Scientist: The target is DNA-directed RNA polymerase subunit Rpo4, from Archaea.

Target sequence: MNPQIISEEAVSIYNMSKELKKIKKRDGELNIRTKKLEEYLNSFLNLKQEQAEELEKELVKLDVPRLKEMYIKKIIDLMPSTSDELKLILNAYPITVSKKNLDKIVSVLKKYIPKETN

Starting antibody Fv, numbered sequentially along each chain: VH: EVQLEQSGAELMKPGASVKISCKATGYDSTFRFIEWIKQRPGHSLEWIGEIHTDDGITYYNEKVKGKVTFTADASSNTAYMQLSSLTSEDSAVYYCARRESSMGYWGQGTTLTVSS VL: DIELTQSPATLSVTPGDSVSLSCRASQSVQNALHWYQQKSHESPRLLIKYATTRASGIPSRFSGSGSGTDFTLSINSVETEDFGVYFCQQSQNEDETFGGGTKLDIK

The two are predicted to dock like this:
């Protein structure tokens, strides 16, 4: 499997937050630009976490057969934008999901993608 | 919990069009996937199709291609099914149902009578 | 698409009897087979989802079994409230289908 854009973006944001925490610990405080970046990352991460919990609840409600909780968490981590991308993710697991159920999962995920950037 | 309230019975002439509504109310009224089902008297249930209310994706049974159009208004939690060019074959009870994995929530049905 | 054949078409029983209703698919639907009850002048009610899972609020006297092409709805000790028509429905394919129904009548 070769997860692409979503996986790389999430890791980058997480890594930036880690680096800011290292700098803050080392220097005692952040400068004004770095403080603004920290506030942005914390707000983005907090929003994603709250939305991720809500999204997990919605995906569980779909009651897709054999869709284990760990698969749902992987889907949320990667946020596939199409049913084909979702199918690739799920191919790593011993599960077969119908096209209509793939489309339902993607439809739910689309509610949590910022529309203004699209 | 979730309740689906359908519009009332319709008496129509051949060639007309009709629009049937299905409104989701109650606890957890989040609009999701709405199925439409037809039942003619003395016949089994016939799946007409499905609409995804948030992104507008639709699926139509091959048999109803060109006869039926689904729309939805997410702000009012209401789905619509429009039937065009009505004939006596369209006389039936029409149900909406909410699907998550299966059709666990059904509307009360809308009786459509088409007569000359 | 996938044809669902239900048998028997009508089943006459006395309350207290146990019955089995059959649904046969023309090709595999895996476990994507659901059972509904419809009483006269009412909307269908979901009984069993995905072949074996009872829907919320459904009495334990209802049970489902089968996979692939052959499915059974069992009603253990039929009650007077159970009379009506029973439908199977498949959601494996994009064009979903219902069976023709089995009418459960009082003998």
């Amino acid at each position: 499997m070769n997860p692409q854009i979503i996986s790389e973006e999430a890791v980058s944001i997480y890594n930036m937050s880690k680096e800011l925490k290292k700098i803050k610990k080392r220097d005692g405080e952040l400068n004004i630009r770095t403080k603004k970046l920290e506030e942005y990352l914390n707000s983005f991460l907090n929003l994603k976490q709250e939305q991720a919990e809500e999204l997990e609840k919605e995906l569980v409600k779909l009651d897709v057969p054999r869709l284990k909780e760990m698969y749902i968490k992987k889907i949320i981590d990667l946020m596939p934008s199409t049913s084909d991308e979702l199918k690739l993710i799920l191919n790593a697991y011993p599960i077969t999901v119908s096209k209509k159920n793939l489309d339902k999962i993607v439809s739910v995920l689309k509610k949590y993608i910022p529309k203004e950037t699209n | 919990e979730v309740q689906l309230e359908q519009s009332g019975a319709e008496l129509m002439k051949p060639g007309a069009s009709v629009k049937i509504s299905c409104k989701a109310t109650g606890y957890d009224s989040t609009f999701r996937f709405i199925e439409w089902i037809k039942q003619r008297p003395g016949h089994s249930l016939e799946w007409i199709g499905e609409i995804h209310t948030d992104d507008g994706i639709t699926y139509y049974n091959e048999k109803v291609k060109g006869k039926v159009t689904f729309t939805a208004d997410a702000s009012s939690n209401t789905a619509y099914m429009q039937l065009s060019s009505l004939t006596s074959e369209d006389s039936a009870v029409y149900y909406c149902a909410r699907r998550e994995s299966s059709m666990g929530y059904w509307g009360q049905g809308t009786t459509l009578t088409v007569s000359s | 698409d996938i044809e669902l054949t239900q048998s028997p078409a009508t089943l006459s029983v006395t309350p207290g009897d146990s019955v089995s209703l059959s649904c046969r698919a023309s090709q595999s639907v895996q476990n994507a087979l659901h059972w509904y009850q419809q009483k006269s002048h009412e909307s269908p009610r979901l009984l069993i989802k995905y072949a074996t899972t009872r829907a919320s609020g459904i009495p334990s006297r209802f049970s489902g079994s089968g996979s692939g092409t052959d499915f059974t709805l069992s009603i253990n000790s039929v009650e007077t409230e159970d009379f009506g028509v029973y439908f199977c429905q498949q959601s494996q394919n994009e064009d979903e289908t219902f069976g023709g129904g089995t009418k459960l009548d009082i003998k």

Colleague: Every structure and effect on binding here comes from computation, not experiment.

Scientist: Can you tell me whether heavy-chain p.Asp54Ser + p.Ser101Pro damages the interface?

Colleague: Yes, predicted binding suffers. Beforehand, Asp54 only grazes target Lys111, while Ser101 hydrogen-bonds to target Asp63. The mutant has no reliable pose. Proline may constrain CDR-H3 unfavorably, though either substitution could be responsible.

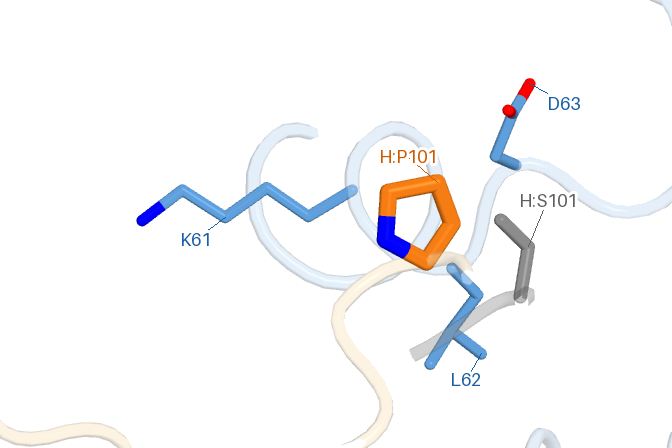
Heavy-chain p.Ser101Pro overlaid on the earlier pose near target Lys61, Leu62 and Asp63, with the old side chain gray, the new orange and the target blue. These views use one predicted model apiece and draw its polar contacts as dashes; a bond that most other predictions lack is treated as absent in the text.

Scientist: Does heavy-chain p.Phe31Val + p.Ser101Gly hurt binding?

Colleague: No, it is predicted to help, and this becomes the working design. Position 31 makes no steady contact either way. Gly101 trades serine's contact with target Asp63 for a backbone-to-backbone hydrogen bond with target Leu62, perhaps through flexibility that proline lacks. Light-chain Tyr50 gains a bond to the target's Asp63 backbone, while heavy-chain Glu50 loses its salt bridge to target Lys100.

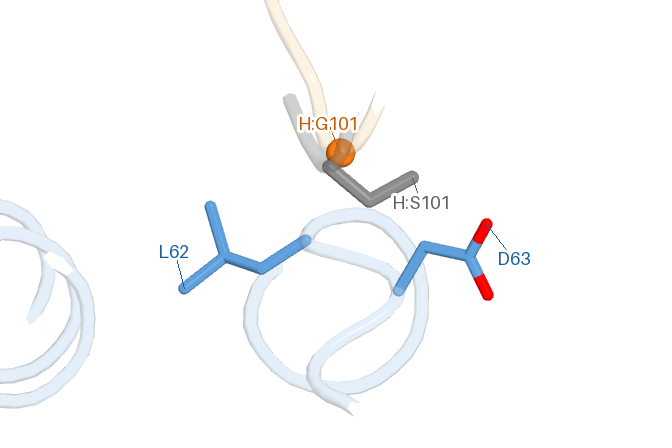
Heavy-chain p.Ser101Gly with target Leu62 and Asp63.

Scientist: Where does heavy-chain p.Arg32Trp + p.Glu50Tyr land relative to the working design?

Colleague: Far below it in the predictions, with no dependable pose. In the working design, Arg32 forms a salt bridge with target Glu58, and Glu50 with target Lys104. Neutral aromatics can replace neither, which may explain the drop.

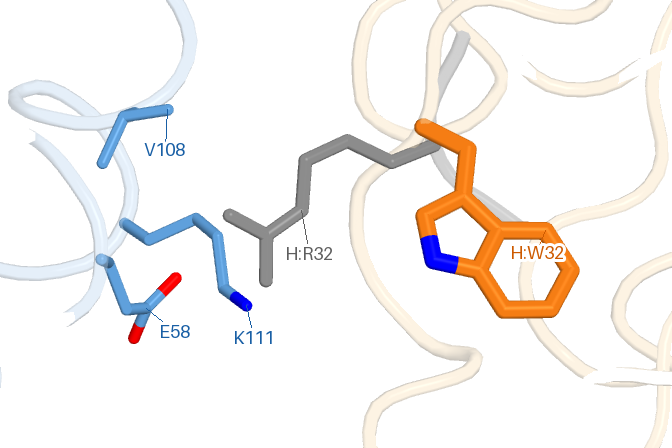
Heavy-chain p.Arg32Trp overlaid on the earlier pose near target Glu58, Val108 and Lys111.

Scientist: Would you keep or drop heavy-chain p.Glu100Ser + light-chain p.Glu96Lys?

Colleague: Drop it; modelled binding falls sharply, and the pose is uncertain. These CDR3 glutamates pair with target Lys61 and Lys100, respectively. Serine removes one charge and lysine reverses the other, probably inviting repulsion.

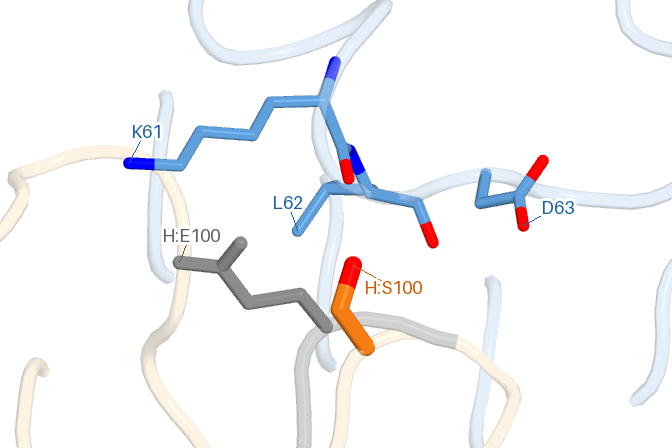
Heavy-chain p.Glu100Ser overlaid on the earlier pose near target Lys61, Leu62 and Asp63.

Scientist: Consider heavy-chain p.Phe33Leu + p.Glu100Leu. Does it raise, lower or preserve binding?

Colleague: It greatly lowers predicted binding, leaving no clear pose. Phe33 in CDR-H1 rests against target Leu62, Lys104, Ser107 and Val108, a surface leucine may cover less well. Leu100 also cannot form the salt bridge with target Lys61.

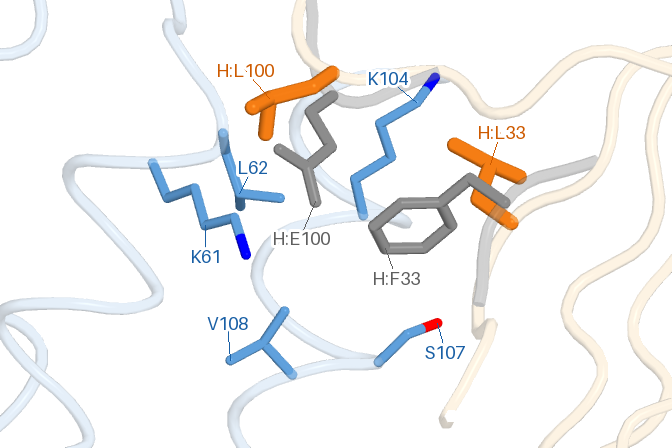
Heavy-chain p.Phe33Leu + p.Glu100Leu overlaid on the earlier pose near target Lys61, Leu62, Lys104, Ser107 and Val108.

Scientist: Would heavy-chain p.Asp55Gln + light-chain p.Gln30Trp damage the interface?

Colleague: Yes, binding likely suffers badly. Asp55 hydrogen-bonds to target Ser107 and pairs with target Lys110, while Gln30 just brushes target Arg66. The mutant cannot be placed confidently; the lost charge or the added bulk could be why.

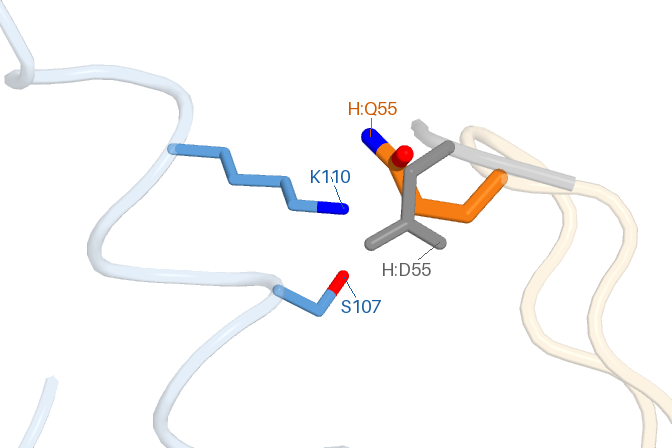
Heavy-chain p.Asp55Gln with target Ser107 and Lys110.

Scientist: Does heavy-chain p.Tyr59Phe + light-chain p.Tyr50Phe hurt binding?

Colleague: Yes, severely, according to the prediction, and no convincing pose emerges. Tyr59 hydrogen-bonds to target Asp103, and Tyr50 to the backbone of target Asp63. Phenylalanine keeps the rings but lacks the hydroxyls, suggesting that at least one of these bonds matters.

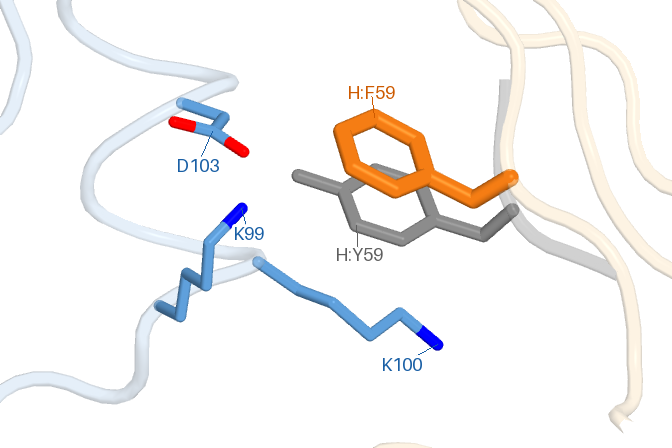
Heavy-chain p.Tyr59Phe overlaid on the earlier pose near target Lys99, Lys100 and Asp103.

Scientist: How does light-chain p.Gln92Glu + p.Glu94Asp compare with the working design?

Colleague: It is predicted to bind better, so both substitutions carry forward. Position 92 in CDR-L3 goes from no steady contact to a salt bridge with target Arg66. The shorter Asp94 keeps its hold on target Lys100 and adds hydrogen bonds to that residue's backbone and to target Ser98. Light-chain Gln30 and Asn31 also engage target Arg66. Either substitution could drive the gain.

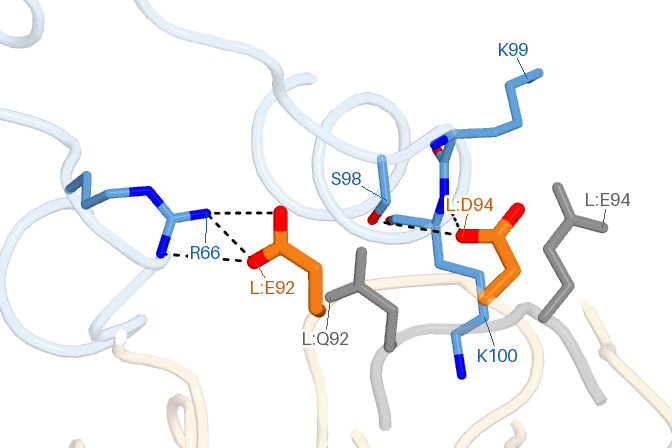
Light-chain p.Gln92Glu + p.Glu94Asp with target Arg66, Ser98, Lys99 and Lys100.

Scientist: Is heavy-chain p.Phe33Val + light-chain p.Gln30Trp one to keep?

Colleague: No, expected binding drops steeply, with no settled pose. Valine may be too small to replace Phe33 against target Leu62 and Lys104, and tryptophan probably disrupts the hydrogen bond Gln30 now makes to target Arg66.

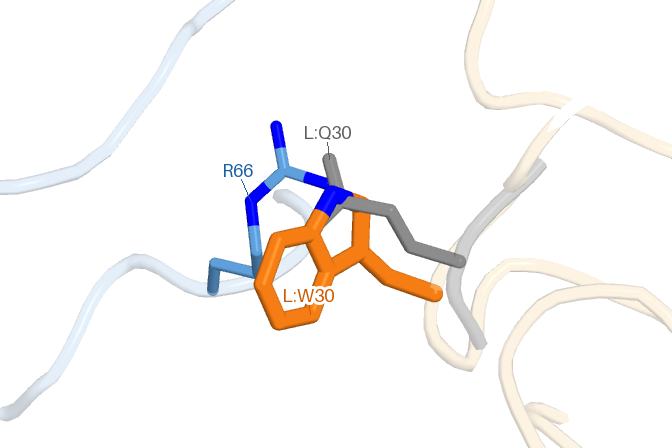
Light-chain p.Gln30Trp with target Arg66.

Scientist: Take heavy-chain p.Phe33Trp + light-chain p.Ala32Asp. Which way does binding move?

Colleague: Far down, in the model, and the pose is unresolved. Tryptophan may overfill Phe33's place against target Leu62 and Lys104. Ala32 lies at the fringe of target Pro65 and Arg66, where aspartate might not fit despite its complementary charge. The contacts don't distinguish these possibilities.

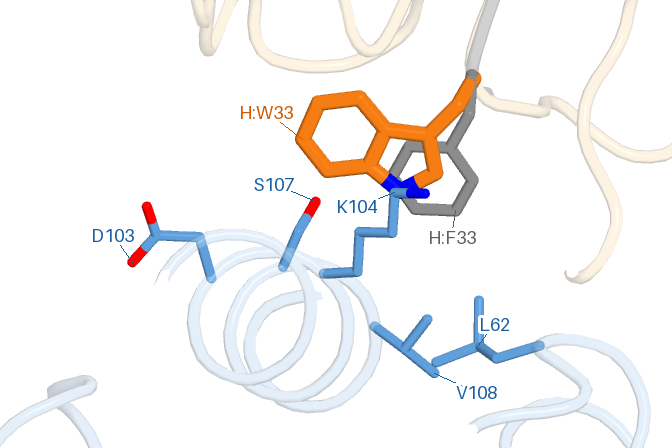
Heavy-chain p.Phe33Trp with target Leu62, Asp103, Lys104, Ser107 and Val108.

Scientist: Can you say whether heavy-chain p.Asp54Tyr + p.Tyr59Arg harms the interface?

Colleague: Yes, predicted binding is much weaker, without a trustworthy pose. Asp54 has little contact to lose, but Tyr59 lies against target Lys100 and bonds to target Asp103. Arginine could in principle pair with that aspartate, yet it loses the ring and brings positive charge near the lysine.

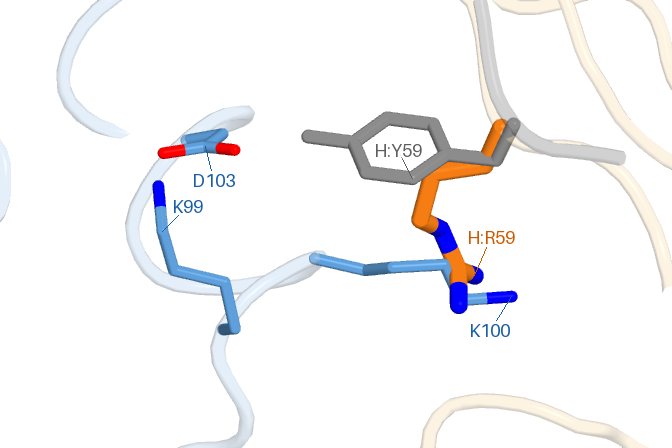
Heavy-chain p.Tyr59Arg overlaid on the earlier pose near target Lys99, Lys100 and Asp103.

Scientist: Does heavy-chain p.Tyr59Phe + light-chain p.Glu92Tyr weaken binding?

Colleague: Yes, the computed loss is large, and placement is again uncertain. The mutant gives up the hydroxyl that bonds to target Asp103 and the charge that pairs with target Arg66. Both plausibly contribute.

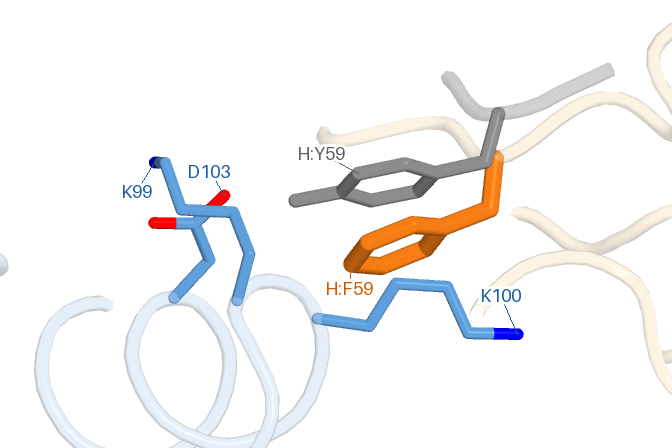
Heavy-chain p.Tyr59Phe overlaid on the earlier pose beside target Lys99, Lys100 and Asp103.

Scientist: Where does heavy-chain p.Arg99Gln + light-chain p.Asn31Asp land?

Colleague: Above the working design in predicted binding, and it takes over. Arg99 sits close to the similarly charged target Lys104, whereas neutral Gln99 hydrogen-bonds to it. Asp31 turns asparagine's hydrogen bond with target Arg66 into a salt bridge. Heavy-chain Glu50 also regains its bridge to target Lys100. Better charge matching probably explains the pair's gain.

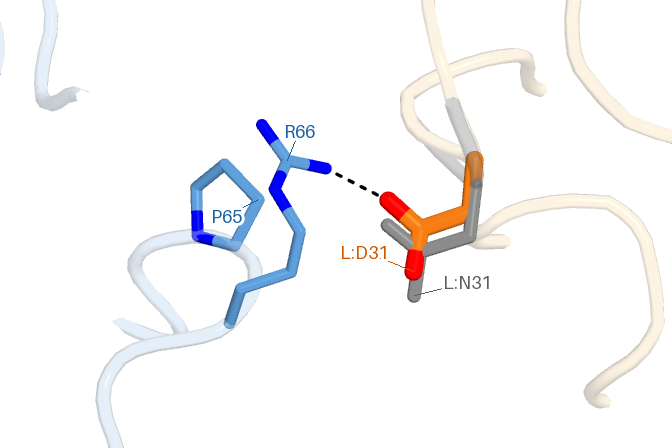
Light-chain p.Asn31Asp with target Pro65 and Arg66.

Scientist: Would you keep heavy-chain p.Ile57Leu + light-chain p.Glu92Tyr?

Colleague: No, modelled binding is far worse. Ile57 only skims target Ser107, and Leu57 settles against target Asp103. Tyr92, however, loses the salt bridge to target Arg66 and merely grazes target Ser98, which seems the likelier cause.

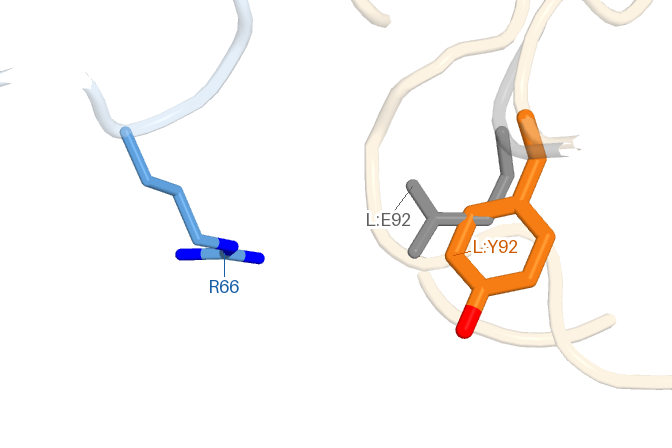
Light-chain p.Glu92Tyr with target Arg66.

Scientist: Which design is best overall?

Colleague: The one with heavy-chain p.Phe31Val + p.Arg99Gln + p.Ser101Gly and light-chain p.Asn31Asp + p.Gln92Glu + p.Glu94Asp. It is predicted to bind far better than the start, with moderate confidence in its interface.

Final sequence: VH: EVQLEQSGAELMKPGASVKISCKATGYDSTVRFIEWIKQRPGHSLEWIGEIHTDDGITYYNEKVKGKVTFTADASSNTAYMQLSSLTSEDSAVYYCARQEGSMGYWGQGTTLTVSS VL: DIELTQSPATLSVTPGDSVSLSCRASQSVQDALHWYQQKSHESPRLLIKYATTRASGIPSRFSGSGSGTDFTLSINSVETEDFGVYFCQQSENDDETFGGGTKLDIK

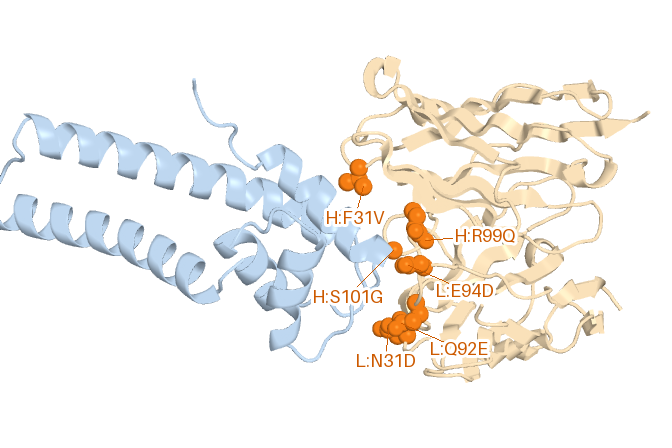
The final complex, with the target pale blue, the binder pale orange and side chains that differ from the start as orange spheres.

Scientist: What does this target want from a binder?

Colleague: The predictions favor acidic side chains facing its basic ones: light-chain Asp31 and Glu92 at target Arg66, heavy-chain Glu50 and light-chain Glu96 around target Lys100, and heavy-chain Asp28 and Glu100 near target Lys61. They favor hydrogen bonding from heavy-chain Gln99 to target Lys104, heavy-chain Asp55 to target Ser107, and light-chain Asp94 to target Lys100.

They also favor heavy-chain Phe33 against target Leu62 and Lys104, a flexible heavy-chain Gly101 beside it on target Leu62, and tyrosines at heavy-chain 59 and light-chain 50 for target Asp103 and Asp63. They discourage adding positive charge near the target's lysines, resizing heavy-chain Phe33, removing those tyrosine hydroxyls, or replacing polar partners of target Arg66 with aromatics. Because the substitutions come in pairs, each single-position preference remains an inference.